An exposed β-sheet poses a mixed chemical problem: its hydrophobic side chains need covering, while backbone groups along a strand edge need hydrogen-bond partners. This site on holo-ACP synthase from Priestia is largely such a surface, rich in isoleucine and dotted with charges.

The target sequence is: MIIGTGIDLEPIARIENLIKRYEDSELEMIFTKDELKQCRTALNPGLYYTICFSTKESVGKSLGTGLSDINWIDIEAIIFKDKVRVNLYNNAERILKLNRITKIVINWEIIDRHVLTTAIASR

The starting minibinder, 65 residues long, is: MTDEEKSERAIEILQYLLEKYRPYLSNGKSFEYFVEELIQMLKSDDPEQRELGRSATEELVEKLQ

Modelled complex:
């Protein structure tokens, strides 16, 4: 049973600009330390940052009604070969449990210099 | 419009989007998977699933256009 869906379309150049302008203290408000490590060591860091950012948006939307007070770092993206998985913390984790979500399928794709992410949360 | 007519219209939109964007996608399978899941929701016997599928279709149109 599908509980929620999420869609996000994010220009890669926007995110590349963001990571160039911000200091680590500002980036740590958006990205977890493990996300920063993963993105900085990637062959294409800009793409990985964009996947992480877009995943937070699409997964956050997929958690269903009652979304409030979810911080960027409460949704941690893990890019694992051809898949994305998430760790949820704090209020994101609470909402997942409240809605009895057992699975979130996350996909990403490049379209015209954007990253498209989709998330399907199911029980 | 009836609930069934709304869902049929959403399916037509999704099929159009898939055809339109397929040449521009880096892989295509991820977008196809998402669209196929939405179509299955729109064909569900559960009216809440159909409504969720329609809402997701509207969001997809908004993001792509």
């Amino acid at each position: 049973m599908i509980i929620g869906t999420g869609i996000d379309l994010e220009p890669i150049a926007r995110i590349e600009n963001l990571i160039k302008r911000y200091e680590d203290s500002e980036l740590e408000m958006i990205f977890t330390k493990d996300e920063l490590k993963q993105c900085r060591t990637a062959l294409n860091p800009g793409l990985y940052y964009t996947i992480c950012f877009s995943t937070k948006e699409s997964v956050g939307k997929s958690l269903g009604t009652g979304l409030s007070d979810i911080n960027w770092i409460d949704i941690e993206a893990i890019i694992f070969k051809d898949k994305v998985r998430v760790n949820l913390y704090n209020n994101a984790e609470r909402i997942l449990k409240l809605n009895r979500i057992t699975k979130i399928v996350i996909n990403w794709e490049i379209i015209d210099r954007h990253v498209l992410t989709t998330a399907i949360a199911s029980r | 419009m009836t609930d069934e007519e709304k869902s049929e219209r959403a399916i037509e939109i999704l099929q159009y989007l898939l055809e339109k964007y397929r040449p521009y996608l880096s892989n295509g399978k991820s977008f196809e998977y998402f669209v196929e899941e939405l179509i299955q929701m729109l064909k569900s016997d559960d009216p809440e699933q159909r409504e969720l599928g329609r809402s997701a279709t509207e969001e997809l149109v908004e993001k792509l256009q």

All structures and outcomes here are computed, and none is confirmed by experiment.

The binder's second and third helices lie against the target's strands, and the loop after its first helix hydrogen-bonds to the backbone of target Ile110. Each step makes replacements in the incumbent, the best design so far, and is judged against it. Replaced residues always belong to the binder.

The first step changes Leu25 to Val in the loop, and the ranking hardly moves. The shorter side chain still rests on target Glu109 and Ile111. Elsewhere, binder Tyr21 leaves target Ile111, while binder Asn27 gains a hydrogen bond to target Asp82. The starting design remains the incumbent.

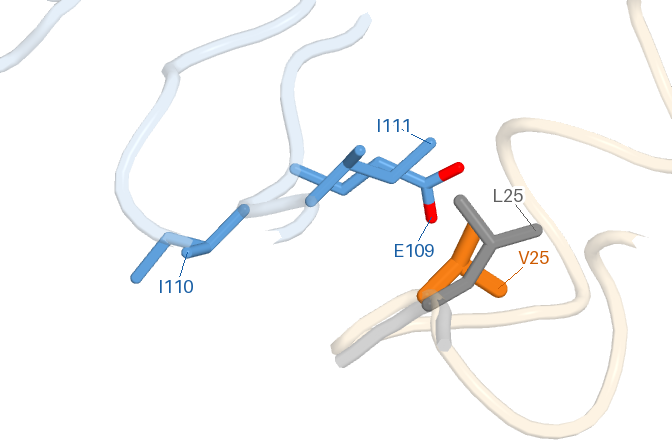
Leu25 to Val beside target Glu109, Ile110 and Ile111, with the old side chain gray, the new one orange and target residues blue. Here and below, any dashes link polar atoms that lie close in one sampled model; the description keeps to bonds found in a majority of the models.

Phe34 to Met with Leu38 to Glu, both in the second helix, gives a large predicted loss. In the incumbent, Phe34 covers target Thr5, Ile7, Thr118 and Ile120, while Leu38 only grazes Thr5. The variant cannot be placed reliably on the target. Removing the ring or adding charge near a hydrophobic surface could each be responsible.

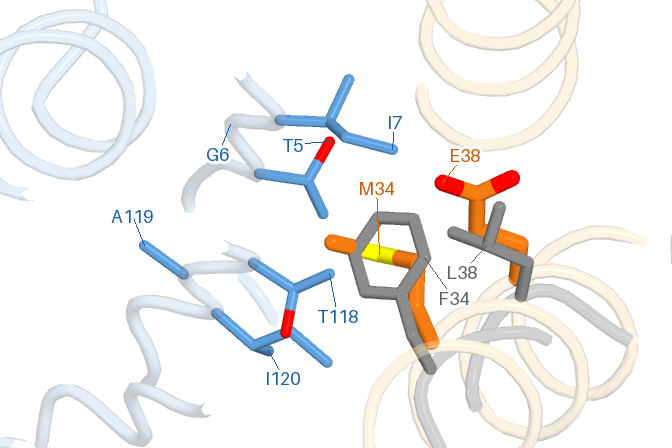
Phe34 to Met and Leu38 to Glu, near target Thr5, Ile7, Thr118 and Ile120.

Pairing Leu25 to Val with Tyr33 to Ser ranks worse. Tyr33 leans on target Val105, whereas serine finds no lasting partner. Val25 keeps only target Ile111, binder Tyr21 loses that same residue, and binder Phe34 loses target Thr5. Since the valine alone was neutral, removing the tyrosine ring is the likelier cause.

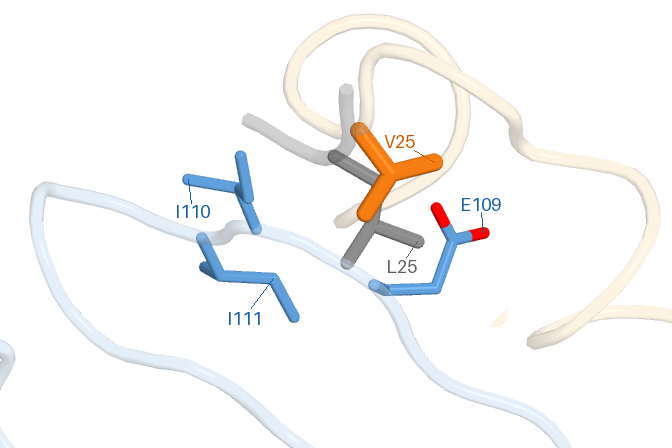
Leu25 to Val, shown with target Glu109, Ile110 and Ile111.

Phe34 to Ala is strongly disfavored by the calculation. Of the patch under the ring, alanine reaches only target Thr118. The loop also changes partners, with binder Ser26 giving up target Ile110 for hydrogen bonds to Glu109. This suggests that the ring both covers the sheet and helps seat the rest of the binder.

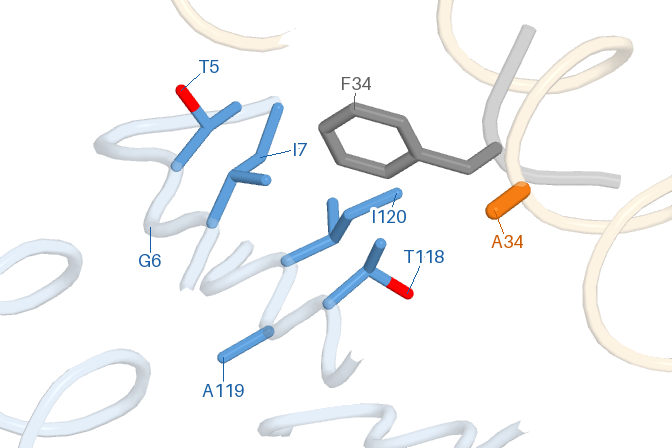
Phe34 to Ala over target Thr5, Ile7, Thr118 and Ile120.

In the third helix, Glu59 to Asp ranks about level with the incumbent, which is retained. Glutamate lies against target Ile7 and forms a salt bridge with target Lys61, while the shorter aspartate scarcely reaches either. The bridge apparently adds little, as is common where water competes for the charges.

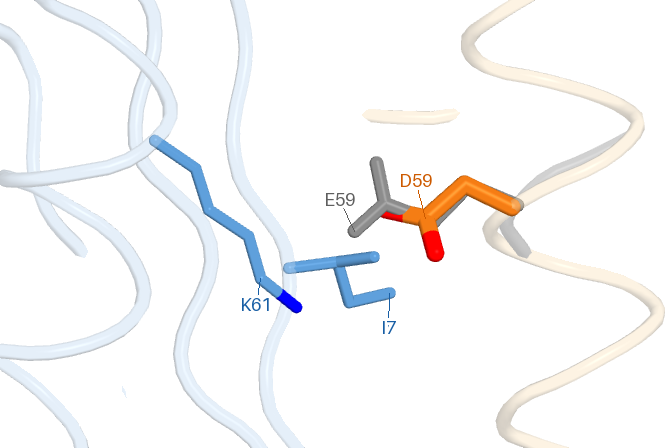
Glu59 to Asp beside target Ile7 and Lys61.

A predicted loss follows Phe31 to Trp with Phe34 to Tyr. Trp31 preserves the backbone hydrogen bond to target Glu109 and the contact with target Leu116, and Tyr34 covers the same patch as phenylalanine. The contacts therefore offer no explanation. Extra bulk or partly buried polar groups may carry a cost at either position.

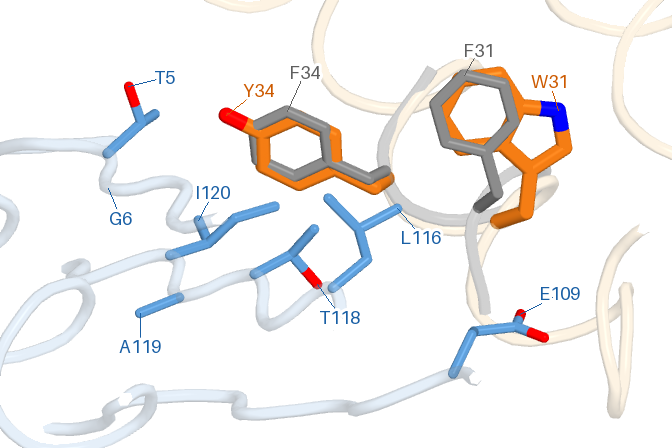
Phe31 to Trp and Phe34 to Tyr, among target Thr5, Glu109, Leu116, Thr118 and Ile120.

Changing Phe31 to Asn ranks far worse. Asparagine still meets target Leu116, but the backbone bond to target Glu109 disappears. Binder Tyr21 and Leu25 come away from target Ile111, and binder Ser26 loses its backbone pairing with target Ile110. A small polar amide probably cannot support the neighboring loop as the hydrophobic ring does.

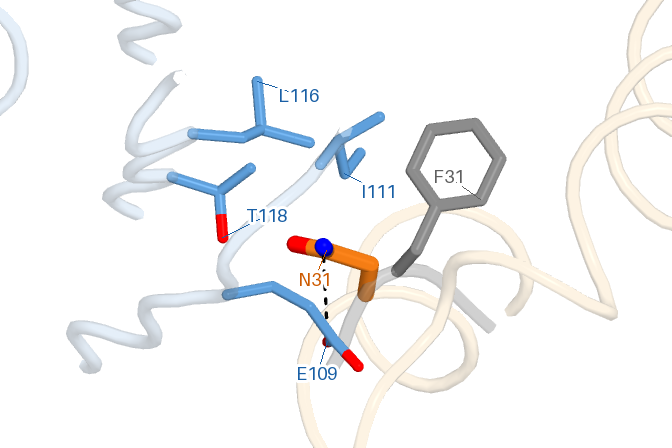
Phe31 to Asn, with target Glu109, Ile111, Leu116 and Thr118.

The calculation heavily disfavors Leu38 to Pro. Leucine makes only glancing contact with target Thr5, yet the variant has no dependable predicted placement. Proline lacks the amide hydrogen that a helix needs, so the likely damage is to the binder's second helix, which presents much of the interface.

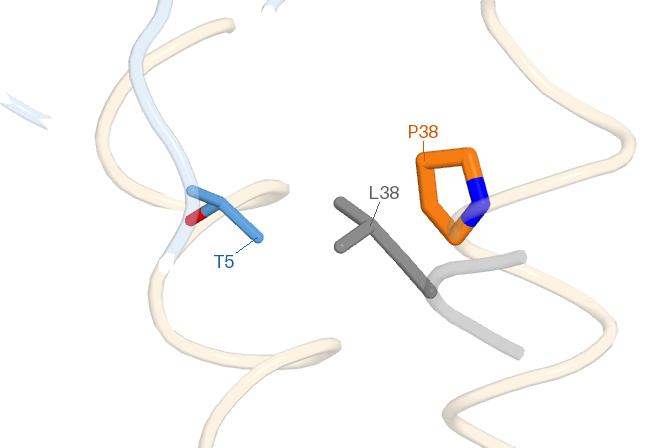
Leu38 to Pro near target Thr5.

Ser30 to Asn, early in the second helix, brings a predicted gain. Asparagine keeps serine's contacts with target Asn107 and Glu109 and adds hydrogen bonds to the backbone of target Asp82 and Trp108. Binder Asn27 also bonds to Asp82. The longer amide side chain, able to both donate and accept, seems to reach groups that serine cannot. This design becomes the incumbent.

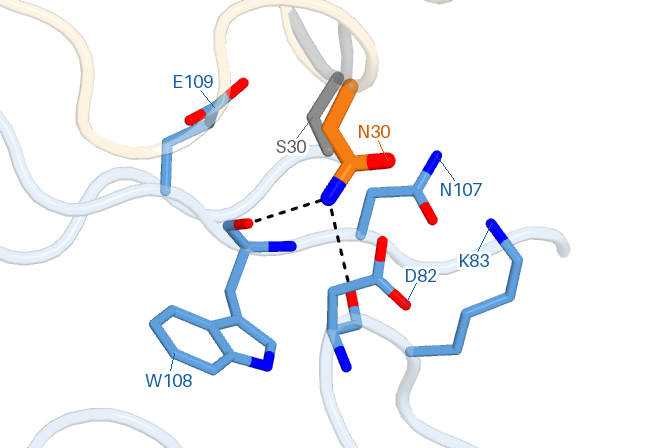
Ser30 to Asn among target Asp82, Asn107, Trp108 and Glu109.

With Tyr33 to Trp and Glu59 to Leu, the design ranks worse. Tryptophan retains target Val105 and extends to Ile120, while leucine stays on target Ile7 but forfeits the salt bridge to Lys61. Binder Phe34 loses target Thr5. The larger ring may disturb its neighbor, though this step cannot separate the two replacements.

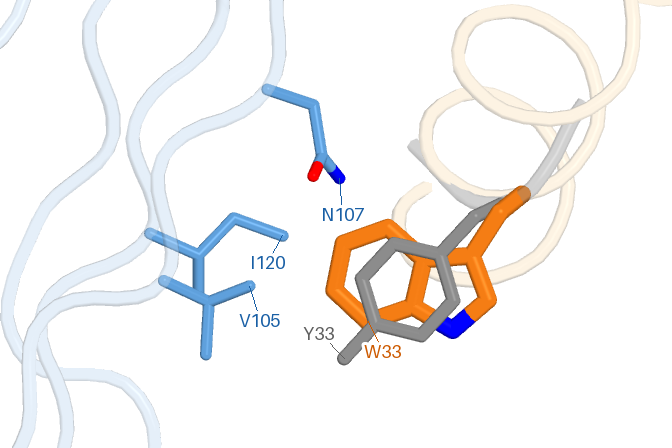
Tyr33 to Trp beside target Val105, Asn107 and Ile120.

Tyr24 to Lys together with Leu25 to Val is favored by the calculation. Tyr24, in the first helix, only brushes target Ile110, Ile111 and Asp112, and lysine likewise skims the isoleucines. Val25 keeps leucine's partners, while the backbones of binder Asn27, Gly28 and Asn30 lose hydrogen bonds to target Glu109, so the contacts do not explain the gain. Lysine may benefit from nearby acidic groups, but it is never tested alone, and valine's neutral result came before Asn30 was present. Both replacements join Asn30 in the incumbent.

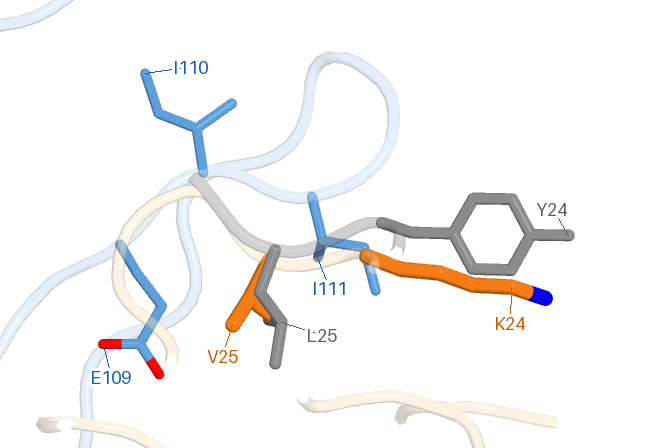
Tyr24 to Lys and Leu25 to Val, alongside target Glu109, Ile110 and Ile111.

Taking Val25 to Ile produces a predicted loss. Both residues sit against target Glu109 and Ile111, but binder Asn30 now loses its bond to the backbone of target Trp108 and gains one to Asp82. Size alone is a poor explanation, since leucine and valine ranked alike earlier. Isoleucine's particular shape may shift the loop.

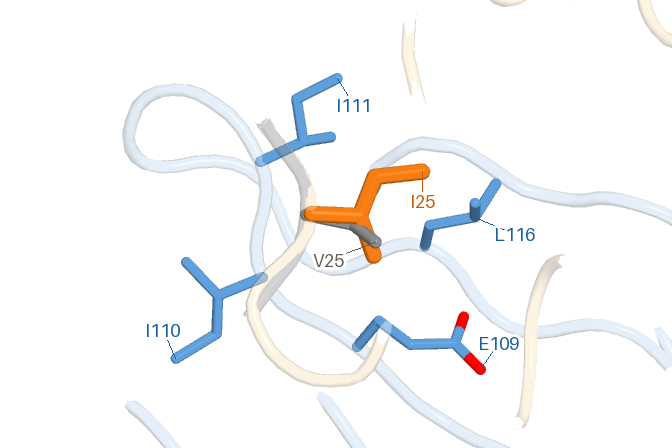
Val25 to Ile near target Glu109, Ile110, Ile111 and Leu116.

Leu60 to Gln, in the third helix, ranks worse. Contact with target Ile7 persists, but a polar amide now stands where there was hydrocarbon. An isoleucine side chain offers no hydrogen bonds to replace those glutamine makes with water, which plausibly makes the same contact less useful.

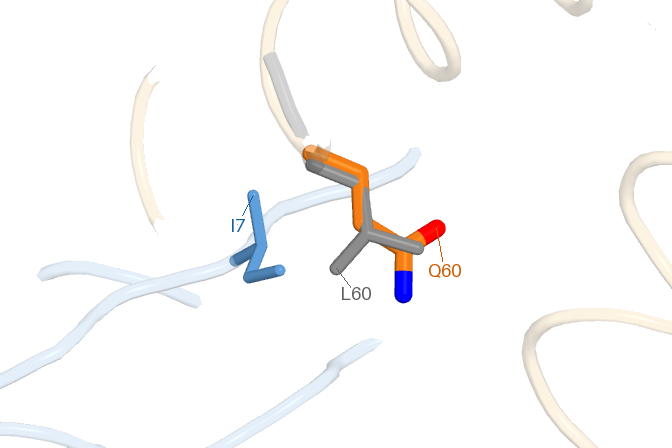
Leu60 to Gln beside target Ile7.

The replacement of Asn30 by Met is disfavored. Methionine lies against target Asn107 and Glu109 but cannot reproduce the amide's bonds to the backbone of target Asp82 and Trp108. Binder Phe34 also slips off target Thr5. Taken with the serine comparison, this suggests that position 30 needs hydrogen bonding as well as reach.

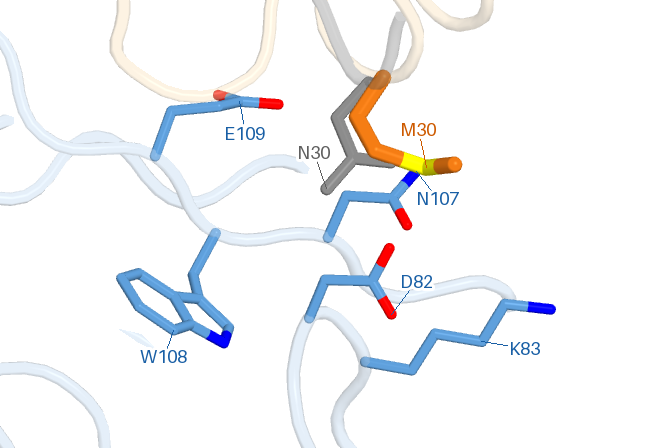
Asn30 to Met among target Asp82, Asn107, Trp108 and Glu109.

Combining Asn27 to Lys with Leu60 to Tyr ranks far worse. Lys27 trades a hydrogen bond to target Asp82 for packing against Asp82 and Trp108 and a backbone bond to Glu109. Tyr60 reaches target Leu116 as well as Ile7. Meanwhile, binder Asn30 loses its bond to the Asp82 backbone, and binder Gln49 no longer rests on target Ile2. The disturbed polar network may outweigh the added packing, but neither replacement can be singled out.

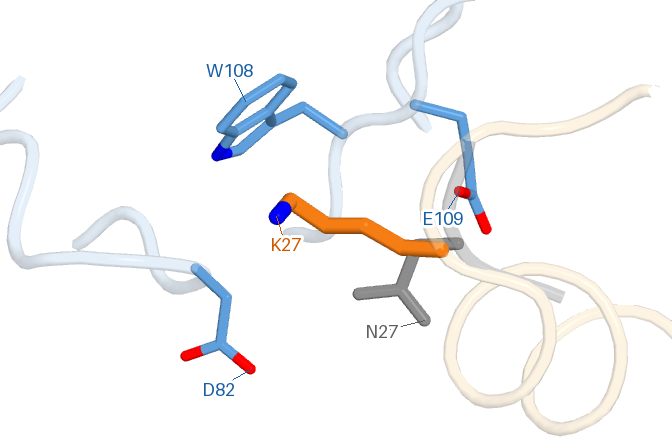
Asn27 to Lys, with target Asp82, Trp108 and Glu109.

For Ser26 to Met with Gln49 to Leu, the result is a large predicted loss. Met26 keeps the backbone pairing with target Ile110 and also touches Trp108, and Leu49 stays on target Ile2. However, the old side chains' hydrogen bonds to the backbone of Ile110 and Ile2 are gone. Binder Phe34 and Leu52 also lose target Thr5 and Ile2, respectively. Either replacement may leave a target backbone group covered but without a partner.

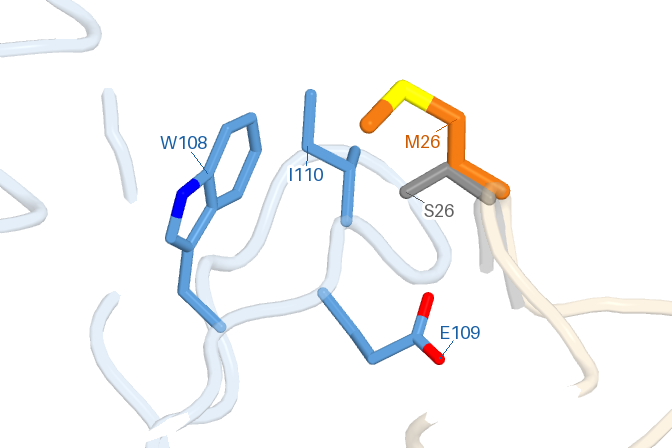
Ser26 to Met beside target Trp108, Glu109 and Ile110.

The best design overall carries Tyr24 to Lys, Leu25 to Val and Ser30 to Asn. It ranks far better than the start, and its interface is predicted with confidence.

Its sequence is: MTDEEKSERAIEILQYLLEKYRPKVSNGKNFEYFVEELIQMLKSDDPEQRELGRSATEELVEKLQ

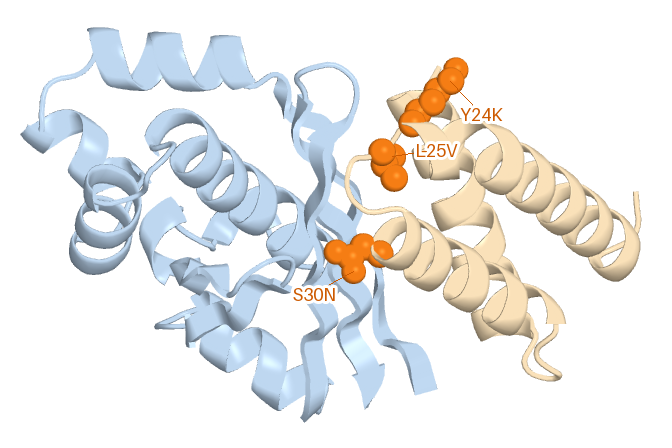
The final complex, with the target pale blue, the binder pale orange and the side chains of binder Lys24, Val25 and Asn30 as orange spheres.

Against this target, the predictions favor a hydrophobic center bordered by well-placed hydrogen bonds. The center calls for phenylalanine at binder position 34, over target Thr5, Ile7, Thr118 and Ile120, and at position 31, against target Leu116. Binder Leu60 on target Ile7 and, less certainly, binder Tyr33 on target Val105 extend this cover. At the border, asparagine is preferred at position 30, where it reaches the backbone of target Asp82 and Trp108. Binder Ser26, Asn27 and Gln49 appear worth keeping for their hydrogen bonds, and Lys24 with Val25 is favored, although these preferences rest on paired replacements. The salt bridge from binder Glu59 seems dispensable.

The predictions argue against proline at position 38, isoleucine at position 25, small or polar residues in the hydrophobic center, and larger rings in place of the existing aromatics. They also disfavor designs that gain packing while giving up side-chain hydrogen bonds to the target's backbone.